The target is a lipocalin-like domain-containing protein from Pseudomonadota: MTMDTLEGIWRLVESQAWDEHDRPLPAPYGAHPIGTLVLTQGRMLAALCNGDNDRADGSPRAYSSYGGVYRFREPTLEVIVDLASDRSRIGSTQVREVVLMDERRILLRPPRRQYGSAIQRRELLWERAWTPGTP

The starting nanobody, numbered sequentially along its chain: EVQLVESGGGLVQAGGSLRLSCAASGFTIRNSLLDWYRQAPGKQRVVVASIFSSDIREYSNSVKGRFTISRDNAKNTVYLQMNSLKPEDTAVYYCAAHRIRGRRRRSDRYWGQGTQVTVSS

Here is the predicted structure of the unmutated complex.
């Protein structure tokens, strides 16, 4: 099957960030990110976290989740959020630019946002794990 | 070959306006993330405005309400309309385009040579 839609299940492969000076920042979800993105029947659900080894002091790892009704009109993915780990996102419309990299990989680009102490541009690389209509 | 060429800079009195242009060649801006950065003397270069392929626009707090980024896909050109200029806006202004090449998410960034904006008090 060729990739005609975003529908399916995707795994997070890489995350990357830059500050407002265009300098690289540490990867938002570490060297070994963990993430699942599900798009089916007009709904999206994503959860992402830092999958690196546990910290010796037990400090929290980066984690984010959100979901809602989505619409994809290439290159724009819009999600009307009704569930999120960040309460300030609930009720908002989140927008991601989608870059089709190849048959099985997409790059998601959110708008610049404040993350902690810095405004960041982020890119999230996803790889397809499941395609609708396969046995 | 990718090129970005800025124009429209100059000397202007505080309160005045300028419109910067950035003409792109070697790629289409329709599918690119496009930014304006500025670098004041002795300062780090910093983003002041961005426009996404989806037409979402973002501005730094220092220029919000005064500057407007826009694009003309038919002319392959990005604009920065700068109103209510202040001496603090004096800087070299750079256009930048963000492109992804290859399968490994290699982020290629292209810069223009810059255009000087000087705002006198």
């Amino acid at each position: 099957m060729t990739m005609d839609t975003l529908e399916g299940i995707w795994r997070l492969v890489e995350s990357q960030a830059w500050d407002e000076h265009d300098r690289p920042l540490p990867a938002p979800y570490g060297a070994h990110p963990i993430g699942t993105l599900v798009l089916t029947q007009g709904r999206m659900l994503a959860a992402l976290c830092n999958g690196d080894n546990d910290r010796a002091d037990g400090s929290p790892r980066a984690y984010s989740s959100y979901g809602g009704v989505y619409r994809f009109r290439e290159p724009t993915l819009e999600v009307i959020v009704d569930l999120a780990s960040d309460r300030s996102r609930i009720g908002s419309t989140q927008v991601r630019e989608v870059v089709l990299m190849d048959e099985r990989r997409i790059l998601l680009r959110p708008p610049r946002r404040q993350y902690g102490s810095a405004i960041q541009r982020r890119e999230l690389l996803w790889e397809r794990a499941w395609t609708p209509g396969t046995p | 070959e990718v090129q970005l060429v800025e124009s429209g800079g100059g000397l202007v009195q505080a309160g005045g306006s300028l419109r910067l242009s950035c003409a792109a060649s070697g790629f289409t801006i329709r599918n690119s993330l496009l930014d304006w950065y500025r670098q004041a003397p002795g300062k780090q270069r910093v983003v002041v405005a961005s426009i996404f392929s989806s037409d979402i626009r973002e501005y730094s707090n220092s220029v919000k309400g005064r500057f407007t980024i826009s694009r003309d896909n038919a002319k392959n050109t990005v604009y920065l309309q700068m109103n209510s200029l202040k001496p603090e806006d004096t800087a070299v202004y750079y256009c930048a385009a963000h492109r992804i090449r290859g399968r490994r998410r290699r982020s290629d960034r292209y810069w223009g040579q810059g255009t000087q904006v000087t705002v006198s008090s």

All structures and binding outcomes here are computed predictions, with no measurements behind them.

How is the L33E candidate predicted to fare against the target, compared with the starting nanobody? It fares better. In CDR1, L33 only grazes target R109 and R121, whereas E33 forms a salt bridge with target R112. An acid probably suits this arginine-rich patch better than a hydrocarbon does. Binder I100 also gains contact with target V99, and this candidate becomes the parent sequence.

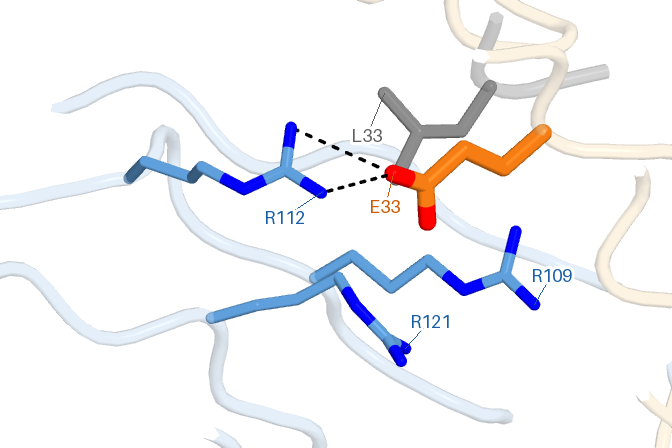
L33E beside target R109, R112 and R121, with the old side chain gray, the new one orange and target residues blue. Each close-up shows one of several predicted models, with close polar atoms joined by dashes; the text goes by what most predictions agree on, which may be fewer bonds.

Do E33I, R101S and R109Q together strengthen or weaken the modelled complex? They weaken it greatly. In the parent sequence, binder E33 pairs with target R112, while in CDR3, R109 pairs with target D22 and R101 brushes target M101. The candidate cannot be placed reliably, so the loss of those salt bridges is only a plausible cause. The mutations are dropped.

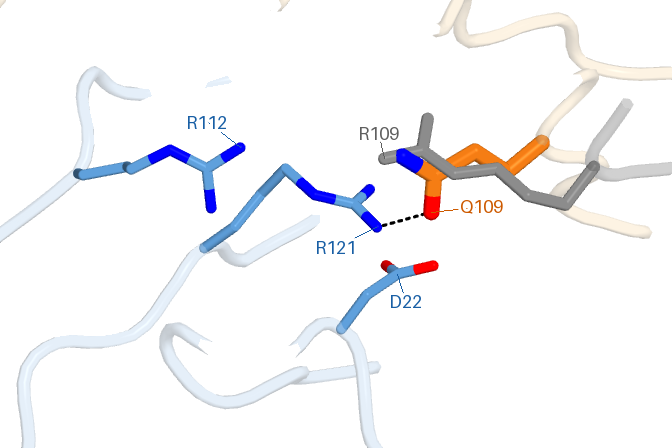
Binder R109Q with target D22, R112 and R121.

If the binder carried S53K, E58M and H98Y, would its predicted binding get stronger? No, it would weaken instead. In CDR2, K53 bonds to target E97 through its backbone where serine used its side chain, and M58 loses the hydrogen bond to the target R112 backbone. In CDR3, H98 hydrogen-bonds to target R109, R121 and E123, but Y98 keeps only the bond to E123. These losses may outweigh a new salt bridge from binder E33 to target R109. The parent sequence stays.

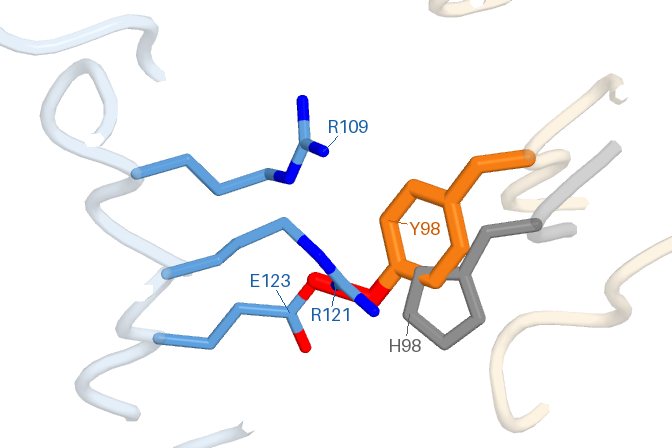
H98Y with target R109, R121 and E123.

How does a candidate with N31D, E33I and E58N fare in the prediction? Far worse than the parent sequence, which is kept. No dependable binding arrangement emerges. Binder N31 has no lasting contact to lose, whereas E58 lies against target P111 and R112, and E33 pairs with R112. Isoleucine at 33 is again a suspect, though it is never tested alone.

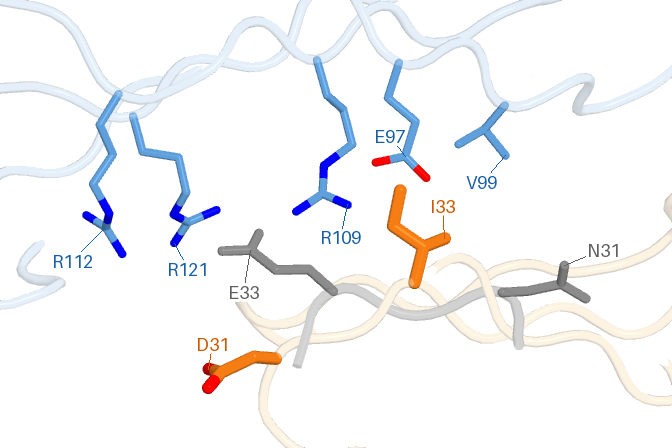
E33I and N31D with target E97, V99, R109, R112 and R121.

Is the computed complex strengthened or weakened by S50Q, S53H and R109Y? It is weakened greatly, and none is kept. In the parent sequence, S50 and S53 hydrogen-bond to target R112 and E97 respectively, and binder R109 pairs with target D22. Crowding or the lost charge could be responsible, but the candidate's position is too uncertain to tell.

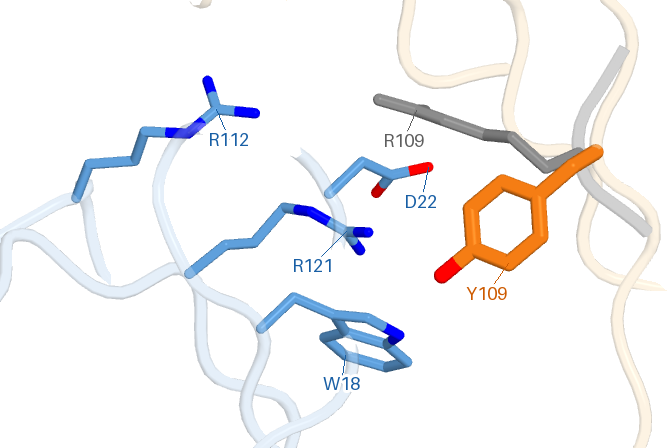
Binder R109Y, overlaid on the parent sequence's pose, with target W18, D22, R112 and R121.

Would E58Q alone make predicted binding stronger? Yes, it would. Like glutamate, Q58 rests on target P111 and R112 and hydrogen-bonds to the R112 backbone, so this contact apparently needs no charge. Elsewhere, binder S107 gains a hydrogen bond to target E123, and H98 settles against target R121 while losing its bonds to target R109 and E123. These mixed shifts do not clearly explain the gain. E58Q joins the parent sequence.

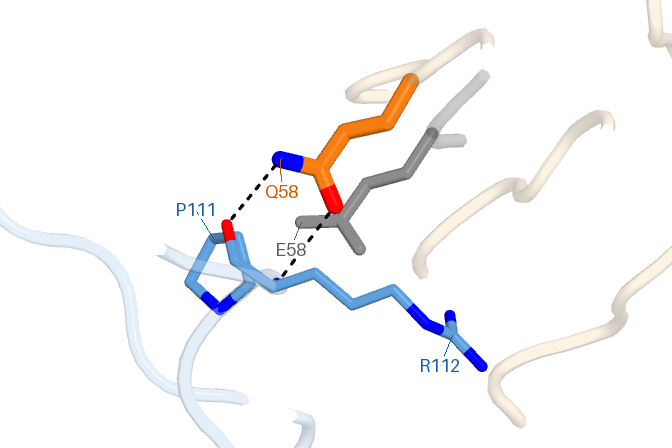
E58Q with target P111 and R112.

How is S32N expected to fare against the parent sequence? About equally. Either side chain at this CDR1 position only skims target E97, and a new hydrogen bond from binder R106 to target Q16 brings no evident benefit. S32 stays.

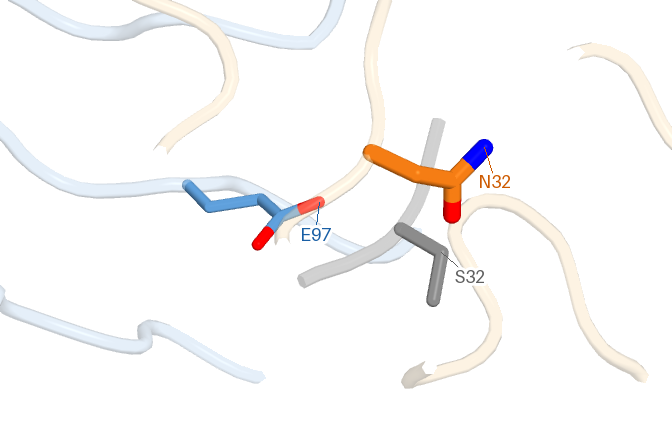
S32N with target E97.

Does S54I strengthen or weaken the predicted complex? It weakens it. Both residues at this CDR2 position lean on target T76, while binder S107 loses its bond to target E123. A partly exposed site might favor the small polar serine, but the local contacts leave the cause open. S54 stays.

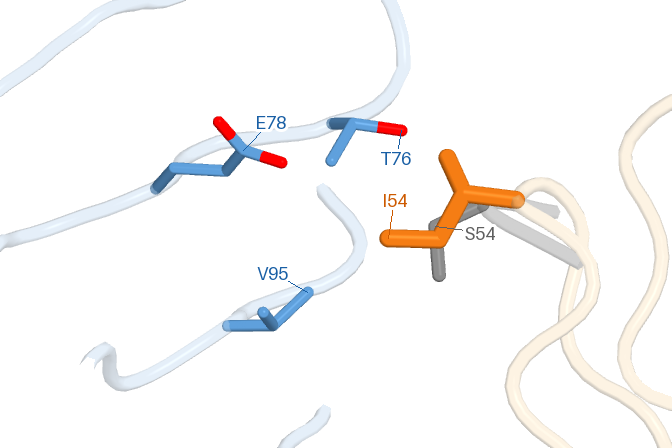
S54I with target T76, E78 and V95.

If the binder carried G102R, would modelled binding get stronger? No, it would stay about the same. This CDR3 glycine lies just within reach of target M101 and D102, and arginine finds no stable partner, so its charge seems to go unused. The mutation is not kept.

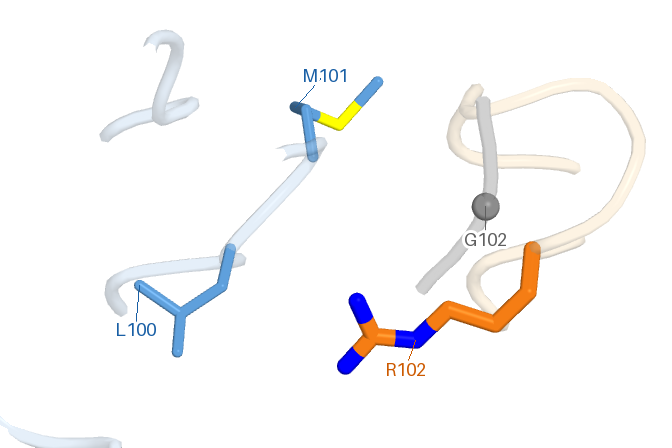
G102R with target L100 and M101.

How does a candidate with E33D, F52W and S53I compare with the parent sequence? It is predicted to fare about equally. D33 forms its salt bridge with target R109 instead of R112. In CDR2, W52 keeps phenylalanine's contact with target P110 and P111 and also covers V95 and E97, while I53 adds a backbone hydrogen bond to E97. However, binder I56 loses target V95 and binder S107 loses target E123, so gains and losses may cancel. The parent sequence stands.

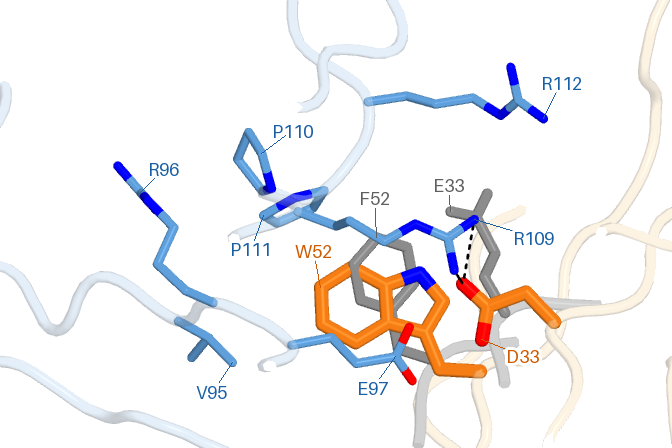
F52W and E33D with target V95, E97, R109, P110, P111 and R112.

Does G102Y strengthen or weaken the computed complex? It does neither. Tyrosine adds target M1 and L100 to glycine's neighbors, but all these contacts are glancing, and binder R105 loses a salt bridge with target E14. As with arginine, extra bulk here seems to offer little, and G102 stays.

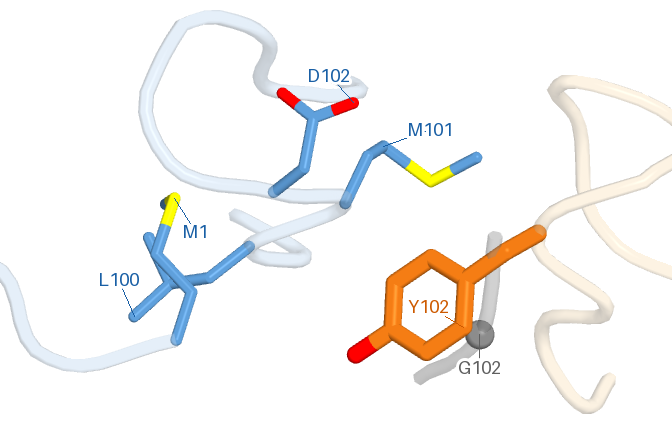
G102Y with target M1, L100, M101 and D102.

With Q58N, R106L and R109N, would predicted binding get stronger? Yes, it would. Binder N109 replaces the salt bridge to target D22 with a hydrogen bond and removes a positive charge near target R121, which may relieve repulsion. N58 largely withdraws from target P111 and R112, and L106 gives up arginine's faint contacts with target Q16 and M101. Meanwhile, binder E33 gains a salt bridge with target R109 and no longer sits close to target E97, I56 reaches target P111, and S50 loses its bond to target R112. No single mutation can be credited, and all three enter the parent sequence.

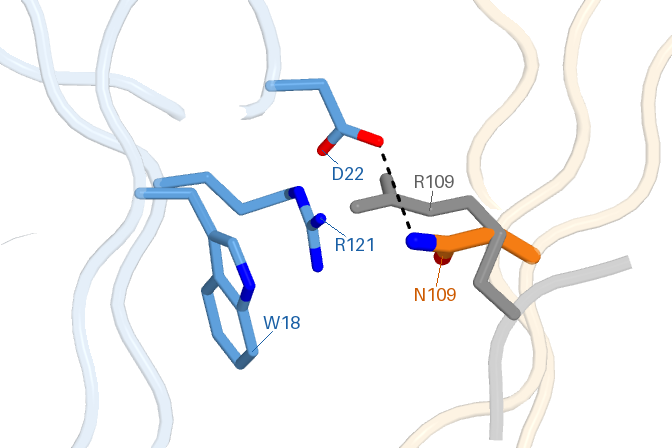
Binder R109N with target W18, D22 and R121.

How is a candidate with N31L, S53H and R105S predicted to fare? It fares better. L31 rests against target P75, which asparagine only brushed. H53 keeps serine's contact with target E97, also meets P75, and hydrogen-bonds to target T76. In CDR3, S105 gives up arginine's salt bridge with target E14. Better coverage of the proline may outweigh that loss, though the effects are not separated. This becomes the parent sequence.

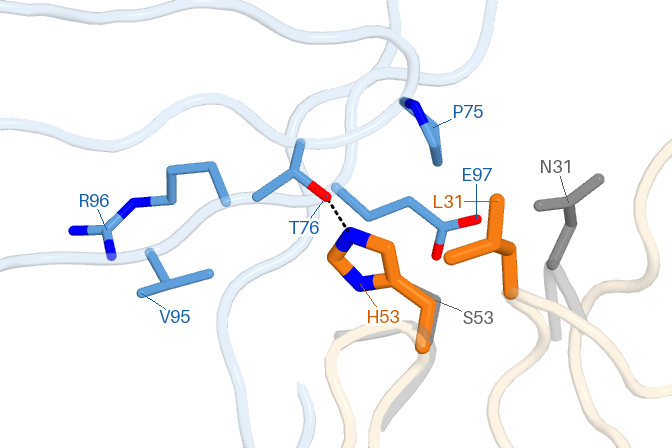
S53H and N31L with target P75, T76 and E97.

Do E33L, H53R and H98T strengthen or weaken the modelled complex? They weaken it greatly. They replace the acid that pairs with target R109 and R112, the ring beside target P75, T76 and E97, and the ring on target R121. With no trustworthy pose, the damage cannot be apportioned, although it echoes the earlier candidates that lose the acid at 33. None is kept.

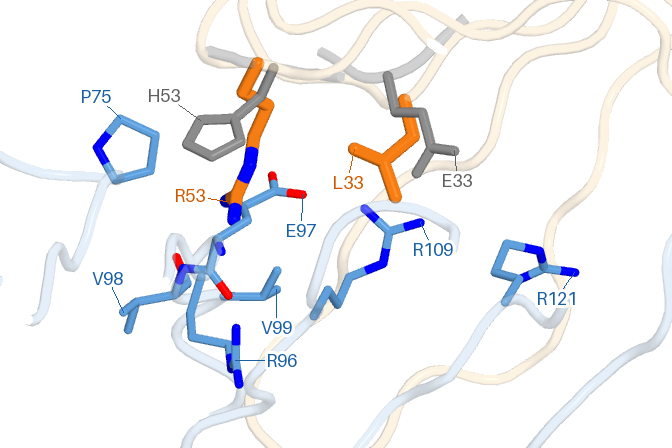
H53R and E33L, overlaid on the parent sequence's pose, with target P75, E97, R109 and R121.

Would R101N make predicted binding stronger? No, it would stay about the same. R101 lies on target P75, whereas N101 hydrogen-bonds to target E97 and the V98 backbone and touches V99. Nearby, binder R99 trades packing on target E123 for V99. This looks like an even exchange, and R101 stays.

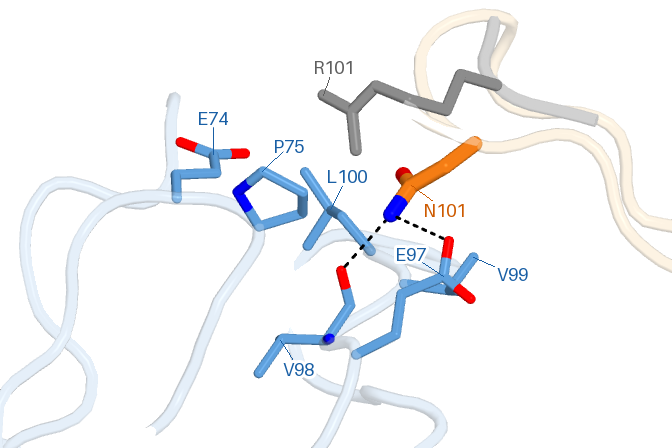
R101N with target P75, E97, V98 and V99.

The best candidate overall carries N31L, L33E, S53H, E58N, R105S, R106L and R109N, and is predicted to bind far better than the start, with a confidently modelled interface: EVQLVESGGGLVQAGGSLRLSCAASGFTIRLSELDWYRQAPGKQRVVVASIFHSDIRNYSNSVKGRFTISRDNAKNTVYLQMNSLKPEDTAVYYCAAHRIRGRRSLSDNYWGQGTQVTVSS

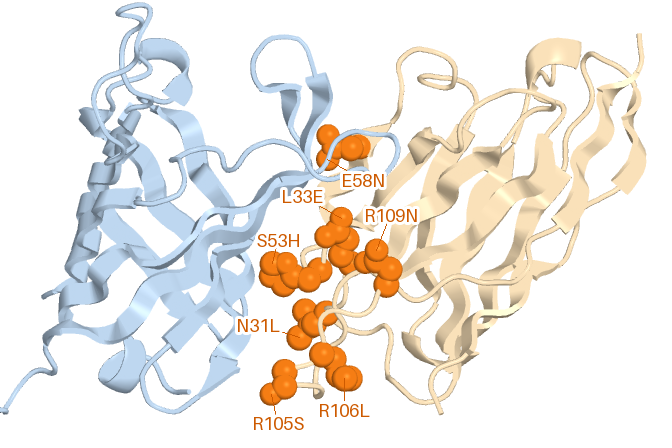
The final complex, with the target pale blue, the binder pale orange and side chains that differ from the start as orange spheres.

The predictions favor acids facing the target's arginines: binder E33 pairs with target R109 and R112, and D35 with R112. They also favor nonpolar or ring-shaped side chains over the target's prolines, with binder L31 and H53 on P75, F52 on P110 and P111, and I56 on P111 and V95. In CDR3, H98 lies on target R121 and R99 pairs with target E123. Framework residues Y37, Q44 to V47 and W111 hold the target loop from E20 to R23, though no candidate varies them. Neutral amides suit binder 58 and, as asparagine, 109, depending on the accompanying mutations.

The mutations tried at binder 32 and 102, and R101N, offer no predicted gain. The predictions argue against isoleucine at 54 and, on evidence from combined mutations only, against a long basic side chain at 53 or the replacement of H98. Most consistently, they disfavor a hydrophobic residue in place of the acid at 33.